An arginine on a loop of the target, a Toprim domain-containing protein from Vibrio, offered a binder both a positive charge to pair with and a long side chain to lie against. The binder was a nanobody, numbered here sequentially along its chain rather than by an antibody scheme. All structures and binding effects described were computed, not measured.

Target sequence: MSTLRLLCFVFRLWSLTGRLVGYQQYRPFAPKHTAPDHRKQARYFTYVSKEHMATSLAAFGVEQLDLKQRVLFLAEGVFDVVPLHRLGVNALAVLGNNPKHLKEWLNTLPFHVVALCDGDEAGQTLARFAHQTVSLPSGKDPGDMSDEWFKSMLSDFGYRF

Starting nanobody: QVQLVESGGGLVQAGGSLRLSCAASGFTSNNYGAWWYRQAPGKEREWVAAIGSSGGGAWYADSVKGRFTISRDNAKNTVYLQMNSLKPEDTAVYYCNVLERRRNRPPRDYWGQGTQVTVSA

Predicted starting complex, target first:
């Protein structure tokens, strides 16, 4: 039981140029919020190198992008994009990146960009990066939705399962 | 009415070059991504290259990287594929594909009719 309390997953964060620029730690059994000097003990902790903080994207999923797909989905956190990645679909977790730099970078890509939004203030921030939004039921994030829900939503964008 | 018309295909000897053009008409803006695909007889259509909207990046399949260059001229609403150091295995019908980005609606996909490229040994 106490060993499970220490469980920590590490997600590597890559720049568009293929450099390792950071990581996100996930501790499923840790508290969501901690004092500032204990942030590394929180459920989520994100590090991005200082030299890349202002100008680089530290996003989850960059290496998985498939240029043969037409659409790129955006969500806030890693677990919001896992259901899409499980279905082989282009998706990025934006992890609180600067909206200006993210939008500029997304415009260099050929994809139609779709934000998965729950309609709260965080969802409104994501919508600014995208060409289109998909609204989730109130109080839900993408990680809460079933594979059936995703397949139905994706059919509107030409995916078949 | 949106139309894509490819041109510039033909017969060329190995080691030669061709420049394909994809003239897009009927679009209201330059806000679209573009792809080149190719299909050899008896094979599935394969991706060759992609380019973002004006000033965007360019990407290539491993089999053509370093030999092919995708570009666009937004004043002419035209996408190009410069093909250098051509090989017999590049023989295929080449298709232009454009994705029209639409605000608050799913994107719309358009395909050209294709242009034949034949590379002789």
């Amino acid at each position: 039981m106490s060993t499970l309390r220490l469980l920590c997953f590490v997600f590597r964060l890559w720049s568009l140029t293929g450099r390792l620029v950071g990581y996100q730690q996930y501790r499923p059994f840790a508290p969501k919020h901690t004092a500032p000097d204990h942030r590394k003990q929180a459920r989520y902790f994100t590090y991005v190198s200082k030299e890349h903080m202002a100008t680089s994207l530290a996003a989850f999923g960059v290496e998985q992008l498939d240029l043969k797909q037409r659409v790129l989905f955006l969500a806030e956190g890693v677990f919001d994009v896992v259901p899409l990645h499980r279905l082989g679909v282009n998706a990025l977790a934006v992890l609180g990146n600067n909206p200006k730099h993210l939008k500029e970078w997304l415009n260099t890509l050929p994809f139609h960009v779709v934000a998965l939004c729950d309609g709260d203030e965080a969802g409104q921030t994501l919508a600014r990066f995208a060409h289109q939004t998909v609204s989730l039921p109130s109080g839900k994030d993408p990680g809460d939705m079933s594979d059936e829900w995703f397949k139905s939503m994706l059919s509107d964008f030409g995916y078949r399962f | 009415q949106v139309q894509l018309v490819e041109s510039g295909g033909g017969l060329v000897q190995a080691g030669g070059s061709l420049r394909l053009s994809c003239a897009a008409s009927g679009f209201t803006s330059n806000n679209y991504g573009a792809w080149w695909y190719r299909q050899a007889p008896g094979k599935e259509r394969e991706w060759v290259a992609a380019i973002g909207s004006s000033g965007g990046g360019a990407w290539y399949a491993d089999s053509v990287k370093g030999r092919f260059t995708i570009s666009r001229d937004n004043a002419k609403n035209t996408v190009y594929l410069q093909m250098n150091s051509l090989k017999p295995e590049d023989t295929a019908v080449y298709y232009c594909n454009v994705l029209e980005r639409r605000r608050n609606r799913p994107p719309r996909d358009y395909w050209g009719q294709g242009t034949q490229v034949t590379v002789s040994a």

That arginine, Arg70, began among the nanobody's Trp35, Tyr37, Asn97, Leu99 and Asp109. CDR2 lay along the target's Asn107 to Pro110, while CDR3 reached its His112, His131 and Phe157. Each variant altered only the nanobody and was compared with the current lead, initially the starting design.

The first variant combined p.Gly33Ala in CDR1 with p.Gly56Asn in CDR2, where the glycines grazed the target's Pro110 and Thr108, respectively. Predicted affinity fell sharply. No reliable binding arrangement emerged. Glycine permits backbone shapes that other residues resist, which may have mattered at position 56, but the two changes could not be separated.

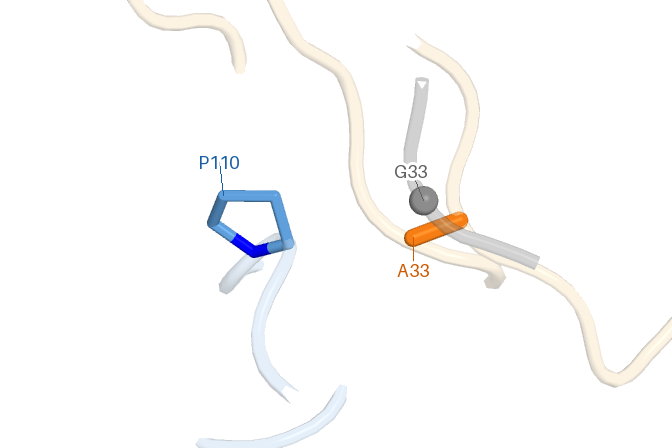
The p.Gly33Ala change beside Pro110, with the old side chain gray, the new one orange and target residues blue. These views use one predicted model apiece and draw its polar contacts as dashes; the discussion ignores those that don't recur across predictions.

Next came p.Ser53Thr, p.Gly57Leu and p.Arg103Lys. Ser53 had hydrogen-bonded to the target's Asn107 backbone, Gly57 to its Thr108 backbone, and Arg103 had brushed its His131. Predicted binding was essentially unchanged. Thr53 bonded to both backbones, Leu57 rested against Thr108, and Lys103 bonded to the target's Ala130 backbone. Losses elsewhere, including contact with the target's Phe157, may have offset these gains.

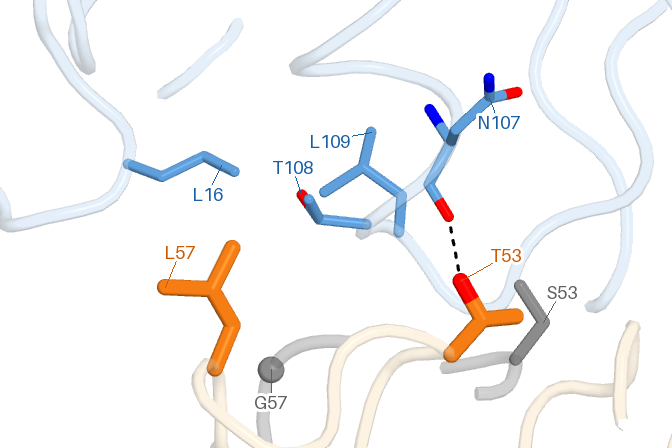
The p.Ser53Thr and p.Gly57Leu changes near the target's Asn107, Thr108 and Leu109.

Another variant carried p.Gly56Thr, p.Leu99Pro and p.Pro106Phe. On the target, Gly56 had skimmed Thr108, Leu99 had lain against Arg70 and His112, and Pro106 against Phe157. The predicted effect was strongly negative, and the nanobody could not be placed with confidence. Moving a proline within CDR3 could have reshaped that loop, although Gly56 was also lost again.

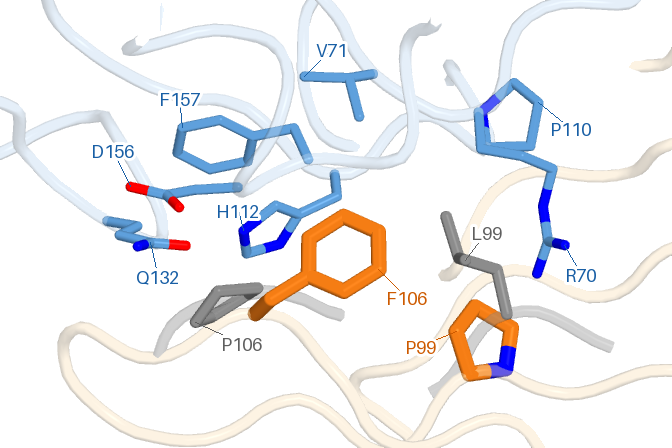
The p.Pro106Phe and p.Leu99Pro changes with the target's Arg70, His112 and Phe157.

The changes p.Trp35Gln, p.Gly56Asn and p.Arg102Gln followed. Trp35 had bonded to the target's Leu67 backbone and pressed against its Arg70 and Pro110; Gly56 lightly touched Thr108, and Arg102 the two target histidines. This set was expected to reduce affinity greatly. The model gave no dependable complex. Glutamine could hardly replace tryptophan's broad ring, and Gly56 remained a second suspect.

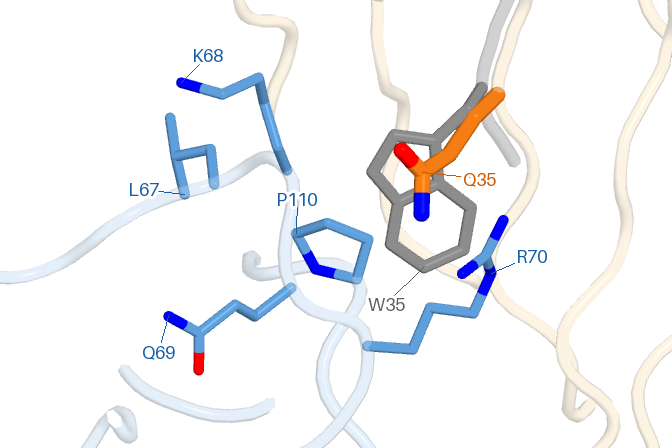
The p.Trp35Gln change among the target's Leu67, Arg70 and Pro110.

Trp35 was replaced again by p.Trp35Phe, together with p.Pro107Thr and p.Asp109Gln. Pro107 had rested on the target's His112, and Asp109 had formed a salt bridge with its Arg70. Predicted binding was severely reduced, leaving no trustworthy pose. Phenylalanine lacks tryptophan's ring NH and glutamine lacks a charge, so the Arg70 region plausibly lost two polar anchors at once.

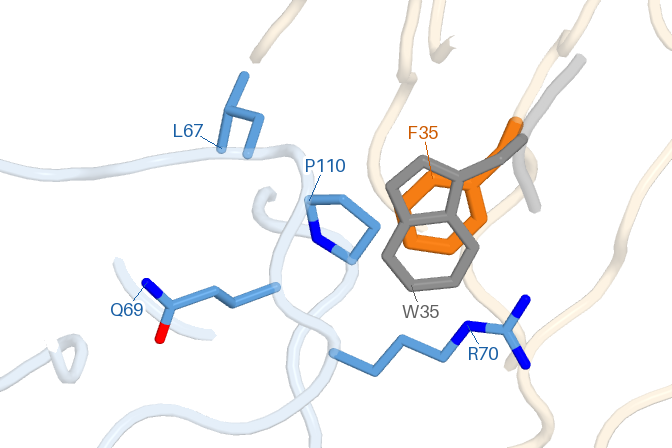
The p.Trp35Phe change beside the target's Leu67, Arg70 and Pro110.

A further variant joined p.Ile51Val, p.Gly57Tyr and p.Arg101Asn. Ile51 had only grazed the target's Pro110, and Gly57 had bonded to its Thr108 backbone. Arg101 had bonded to the target backbone from Leu109 to Phe111 and leaned on both histidines. Predicted affinity held about level. Asn101 hydrogen-bonded to His112 and His131 instead, Tyr57 lay against Thr108, and CDR2 gained backbone bonds to the target's Asn107. These perhaps compensated for bonds lost by the nanobody's Trp35 and Tyr37.

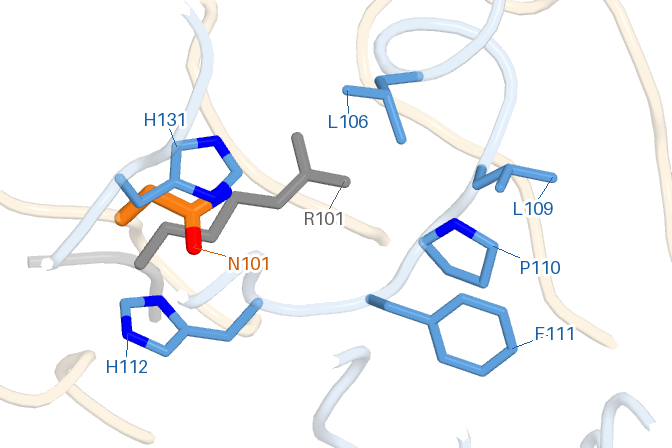
The p.Arg101Asn change with the target's Leu109 to His112 and His131.

The pair p.Ser53Pro and p.Pro106Leu replaced the serine bonded to the target's Asn107 backbone and the proline against its Phe157. Predicted binding was improved. Pro53 gave up the hydrogen bond and only skimmed the target's Asn107 to Pro110, while the new Leu106 kept the Phe157 contact. Proline may have steadied CDR2, or leucine may have suited the aromatic ring better. Both changes were carried forward in the current lead.

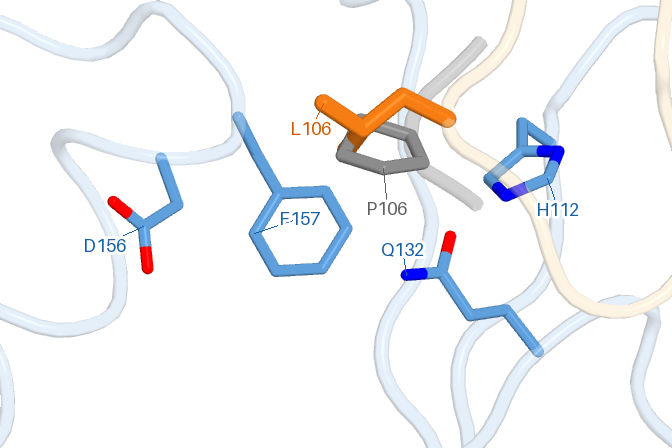
The p.Pro106Leu change near the target's His112, Gln132 and Phe157.

On that background came p.Arg101Val and p.Pro107Tyr. Arg101 now bonded to the target's His131 and the backbone of its Asn107, Leu109 and Phe111, while Pro107 still met His112. Predicted affinity dropped steeply, and no convincing complex was found. Unlike arginine or asparagine, valine has no side-chain hydrogen bonds to offer this polar patch; tyrosine may also have been too bulky.

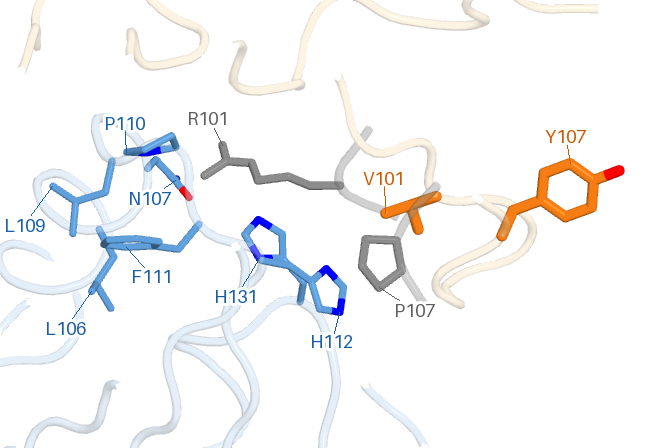
The p.Arg101Val and p.Pro107Tyr changes, overlaid on the earlier pose, near the target's Phe111, His112 and His131.

Three CDR3 changes were then combined: p.Asn104Leu, p.Arg105Glu and p.Pro107Ala. Asn104 had shared a backbone hydrogen bond with the target's His131, Arg105 had brushed its His112 and Gln132, and Pro107 had lain on His112. The predicted effect was markedly negative. Ala107 still reached His112, but Leu104 and Glu105 held no lasting contact, and Arg101 lost its packing against the target's Phe111 and His112. The loop had probably loosened.

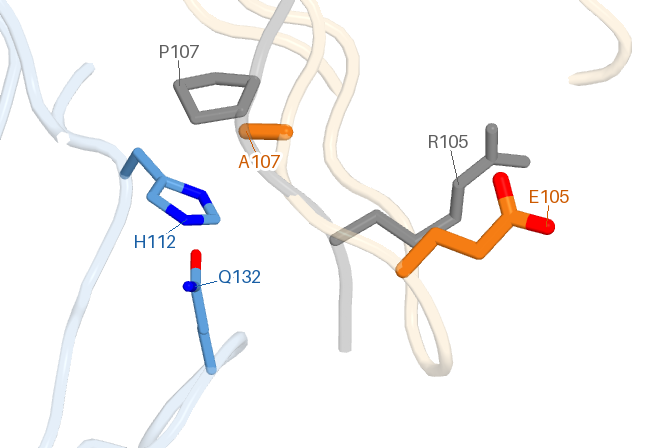
The p.Pro107Ala and p.Arg105Glu changes beside the target's His112 and Gln132.

In CDR2, p.Gly52Thr, p.Pro53Ser and p.Gly57Asp replaced residues that lightly touched the target between Asn107 and Pro110. Together they were expected to reduce affinity drastically. The binding arrangement became uncertain. Serine had served at position 53 before, and position 57 had accepted large residues, so crowding at position 52 or the new negative charge seemed likelier causes.

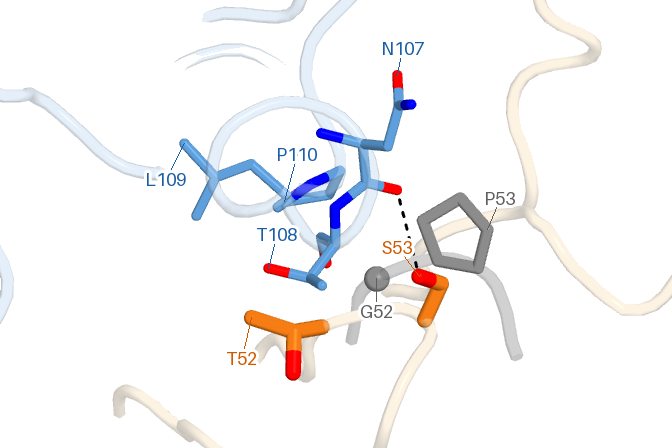
The p.Pro53Ser and p.Gly52Thr changes along the target's Asn107 to Pro110.

The next variant held p.Ala50Ser, p.Ile51Met and p.Asn97Tyr. Ala50 had grazed the target's Leu67 and Pro110, Ile51 its Pro110, and Asn97 had hydrogen-bonded to its Arg70. Predicted binding was greatly reduced. Yet Ser50 gained a bond to the Leu67 backbone, and Tyr97 both bonded to Arg70 and lay against it. The contacts did not explain this result.

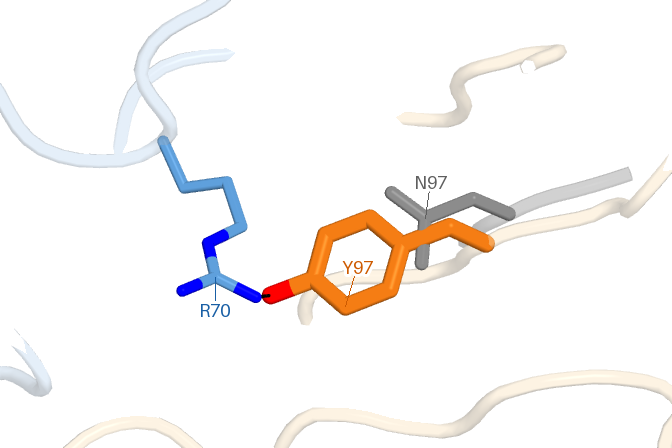
The p.Asn97Tyr change beside the target's Arg70.

Then p.Trp35Phe returned with p.Pro53Thr and p.Asn97Gln. Trp35 had spanned the target's Leu67, Arg70 and Pro110, Pro53 had skimmed the stretch around its Thr108, and Asn97 had bonded to Arg70. Predicted affinity fell a long way, with no credible pose. Every replacement of Trp35 had now accompanied such a loss, suggesting that its large ring mattered, although it was never changed alone.

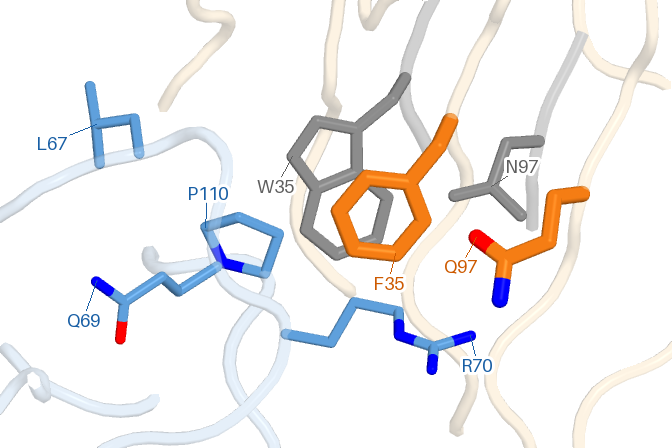
The p.Trp35Phe and p.Asn97Gln changes around the target's Leu67, Arg70 and Pro110.

The changes p.Arg102Ala, p.Arg103Lys and p.Pro107Thr replaced two arginines that brushed the target near His131 and the proline on its His112. The predicted effect was negative. Ala102 and Lys103 remained peripheral, Thr107 made no stable contact, and Arg101 again lost its packing against the target's Phe111 and His112. Proline's ring may have both covered His112 and braced the loop.

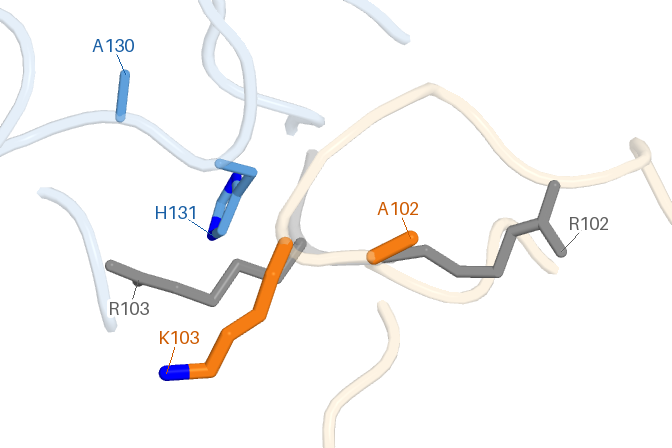
The p.Arg102Ala and p.Arg103Lys changes near the target's Ala130 and His131.

Another variant brought together p.Gly33Ala, p.Ser54Thr and p.Asp109Glu. Gly33 had grazed the target's Pro110, Ser54 had no regular partner, and Asp109 had paired with the target's Arg70. Predicted affinity rose. Ala33 settled against Pro110, Thr54 brushed the target's Asn107 and Thr108, and Glu109 preserved the salt bridge, although Tyr37 lost a bond to the target's Lys68 backbone. An added methyl group or the longer acid may have improved the fit. All three entered the current lead, and alanine's acceptance here pointed to p.Gly56Asn as the first variant's likelier problem.

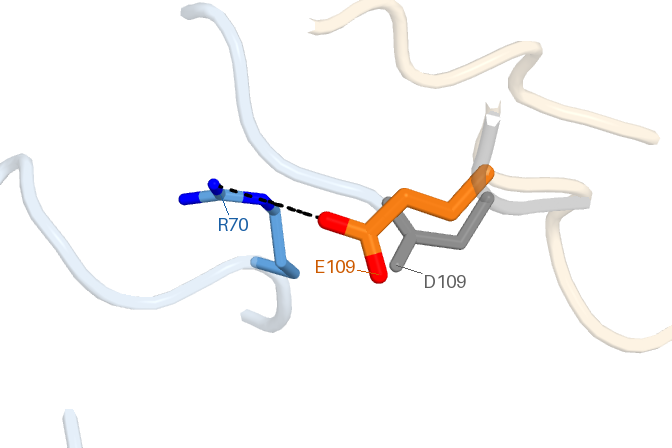
The p.Asp109Glu change beside the target's Arg70.

Next were p.Asn31Phe, p.Ala33Ile and p.Leu99Ile. Asn31 had no persistent contact, Ala33 sat against the target's Pro110, and Leu99 against its Arg70. Predicted binding was heavily reduced, and no reliable complex resulted. Isoleucine branches close to the backbone and may have overfilled a space suited to alanine, though the other changes could have contributed.

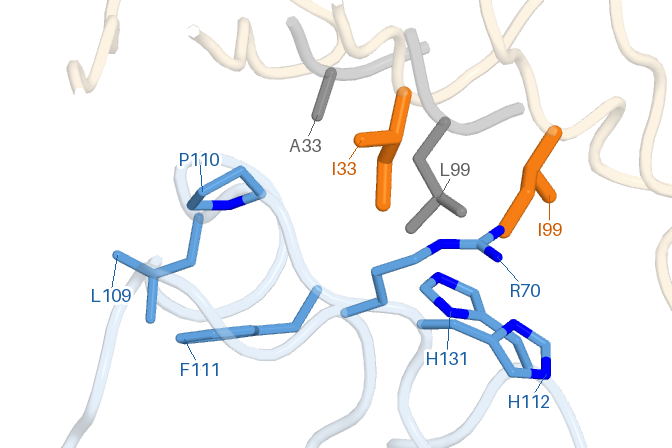
The p.Ala33Ile and p.Leu99Ile changes near the target's Arg70, Pro110 and His112.

The set p.Tyr32Trp, p.Arg103Asn and p.Asn104Gly followed. Tyr32 had no steady partner, Arg103 had skimmed the target's Ala130 and His131, and Asn104 had bonded to His131 backbone to backbone. This combination was expected to enhance affinity. Trp32 stayed clear of the target, Asn103 only brushed His131, and Gly104 kept the backbone bond. No new contact explained the gain, though glycine may have eased the CDR3 turn. All three were kept in the current lead.

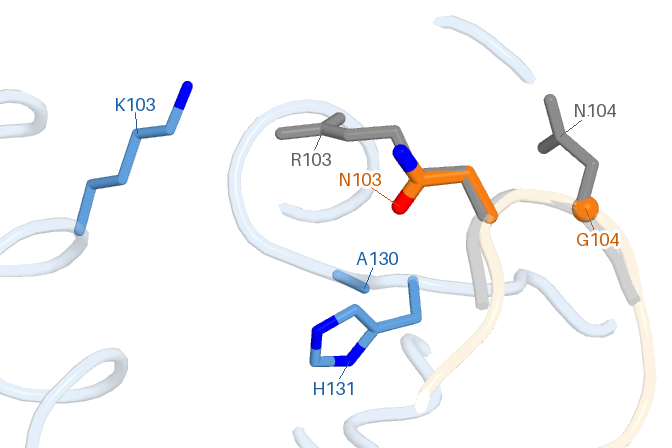
The p.Asn104Gly and p.Arg103Asn changes near the target's Ala130 and His131.

The pair p.Ile51Tyr and p.Pro107His replaced a residue grazing the target's Pro110 and the proline resting on its His112. Predicted affinity fell substantially, and the pose became unreliable. Either aromatic ring could have caused crowding, but every variant lacking Pro107 had fared worse, suggesting a role for its compact, rigid shape.

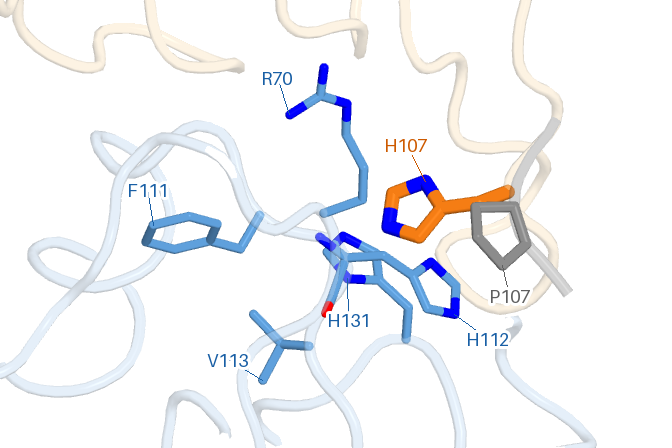
The p.Pro107His change, overlaid on the earlier pose, near the target's Arg70, His112 and His131.

The best design therefore carried p.Tyr32Trp, p.Gly33Ala, p.Ser53Pro, p.Ser54Thr, p.Arg103Asn, p.Asn104Gly, p.Pro106Leu and p.Asp109Glu. Its predicted binding was far better than at the start, and its interface was modelled with confidence.

Final nanobody: QVQLVESGGGLVQAGGSLRLSCAASGFTSNNWAAWWYRQAPGKEREWVAAIGPTGGGAWYADSVKGRFTISRDNAKNTVYLQMNSLKPEDTAVYYCNVLERRNGRLPREYWGQGTQVTVSA

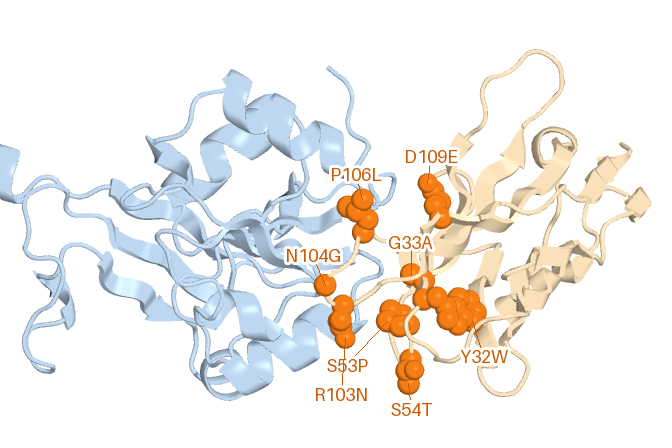
The whole final complex, with the target pale blue, the nanobody pale orange and side chains differing from the start as orange spheres.

The predictions favored surrounding the target's Arg70 with an acid at binder position 109, hydrogen bonds from Tyr37 and Asn97, and packing from Trp35 and Leu99. The nonpolar surface at the target's Leu67 and Pro110 suited the binder's tryptophans at 35, 47 and 59, with a small alanine at 33. Near the target's His112 and His131, they favored a polar hydrogen-bond donor at binder position 101, a backbone bond from glycine at 104, and proline at 107. Leucine at binder position 106 suited the target's Phe157.

Because changes always came in groups, the cautions remained inferences. The predictions argued against replacing the binder's Trp35, Gly56 or Pro107, neutralizing its position 109, or enlarging positions 33, 52 and 97. They favored modest adjustments that preserved these anchors, since extra contacts alone did not ensure better predicted binding.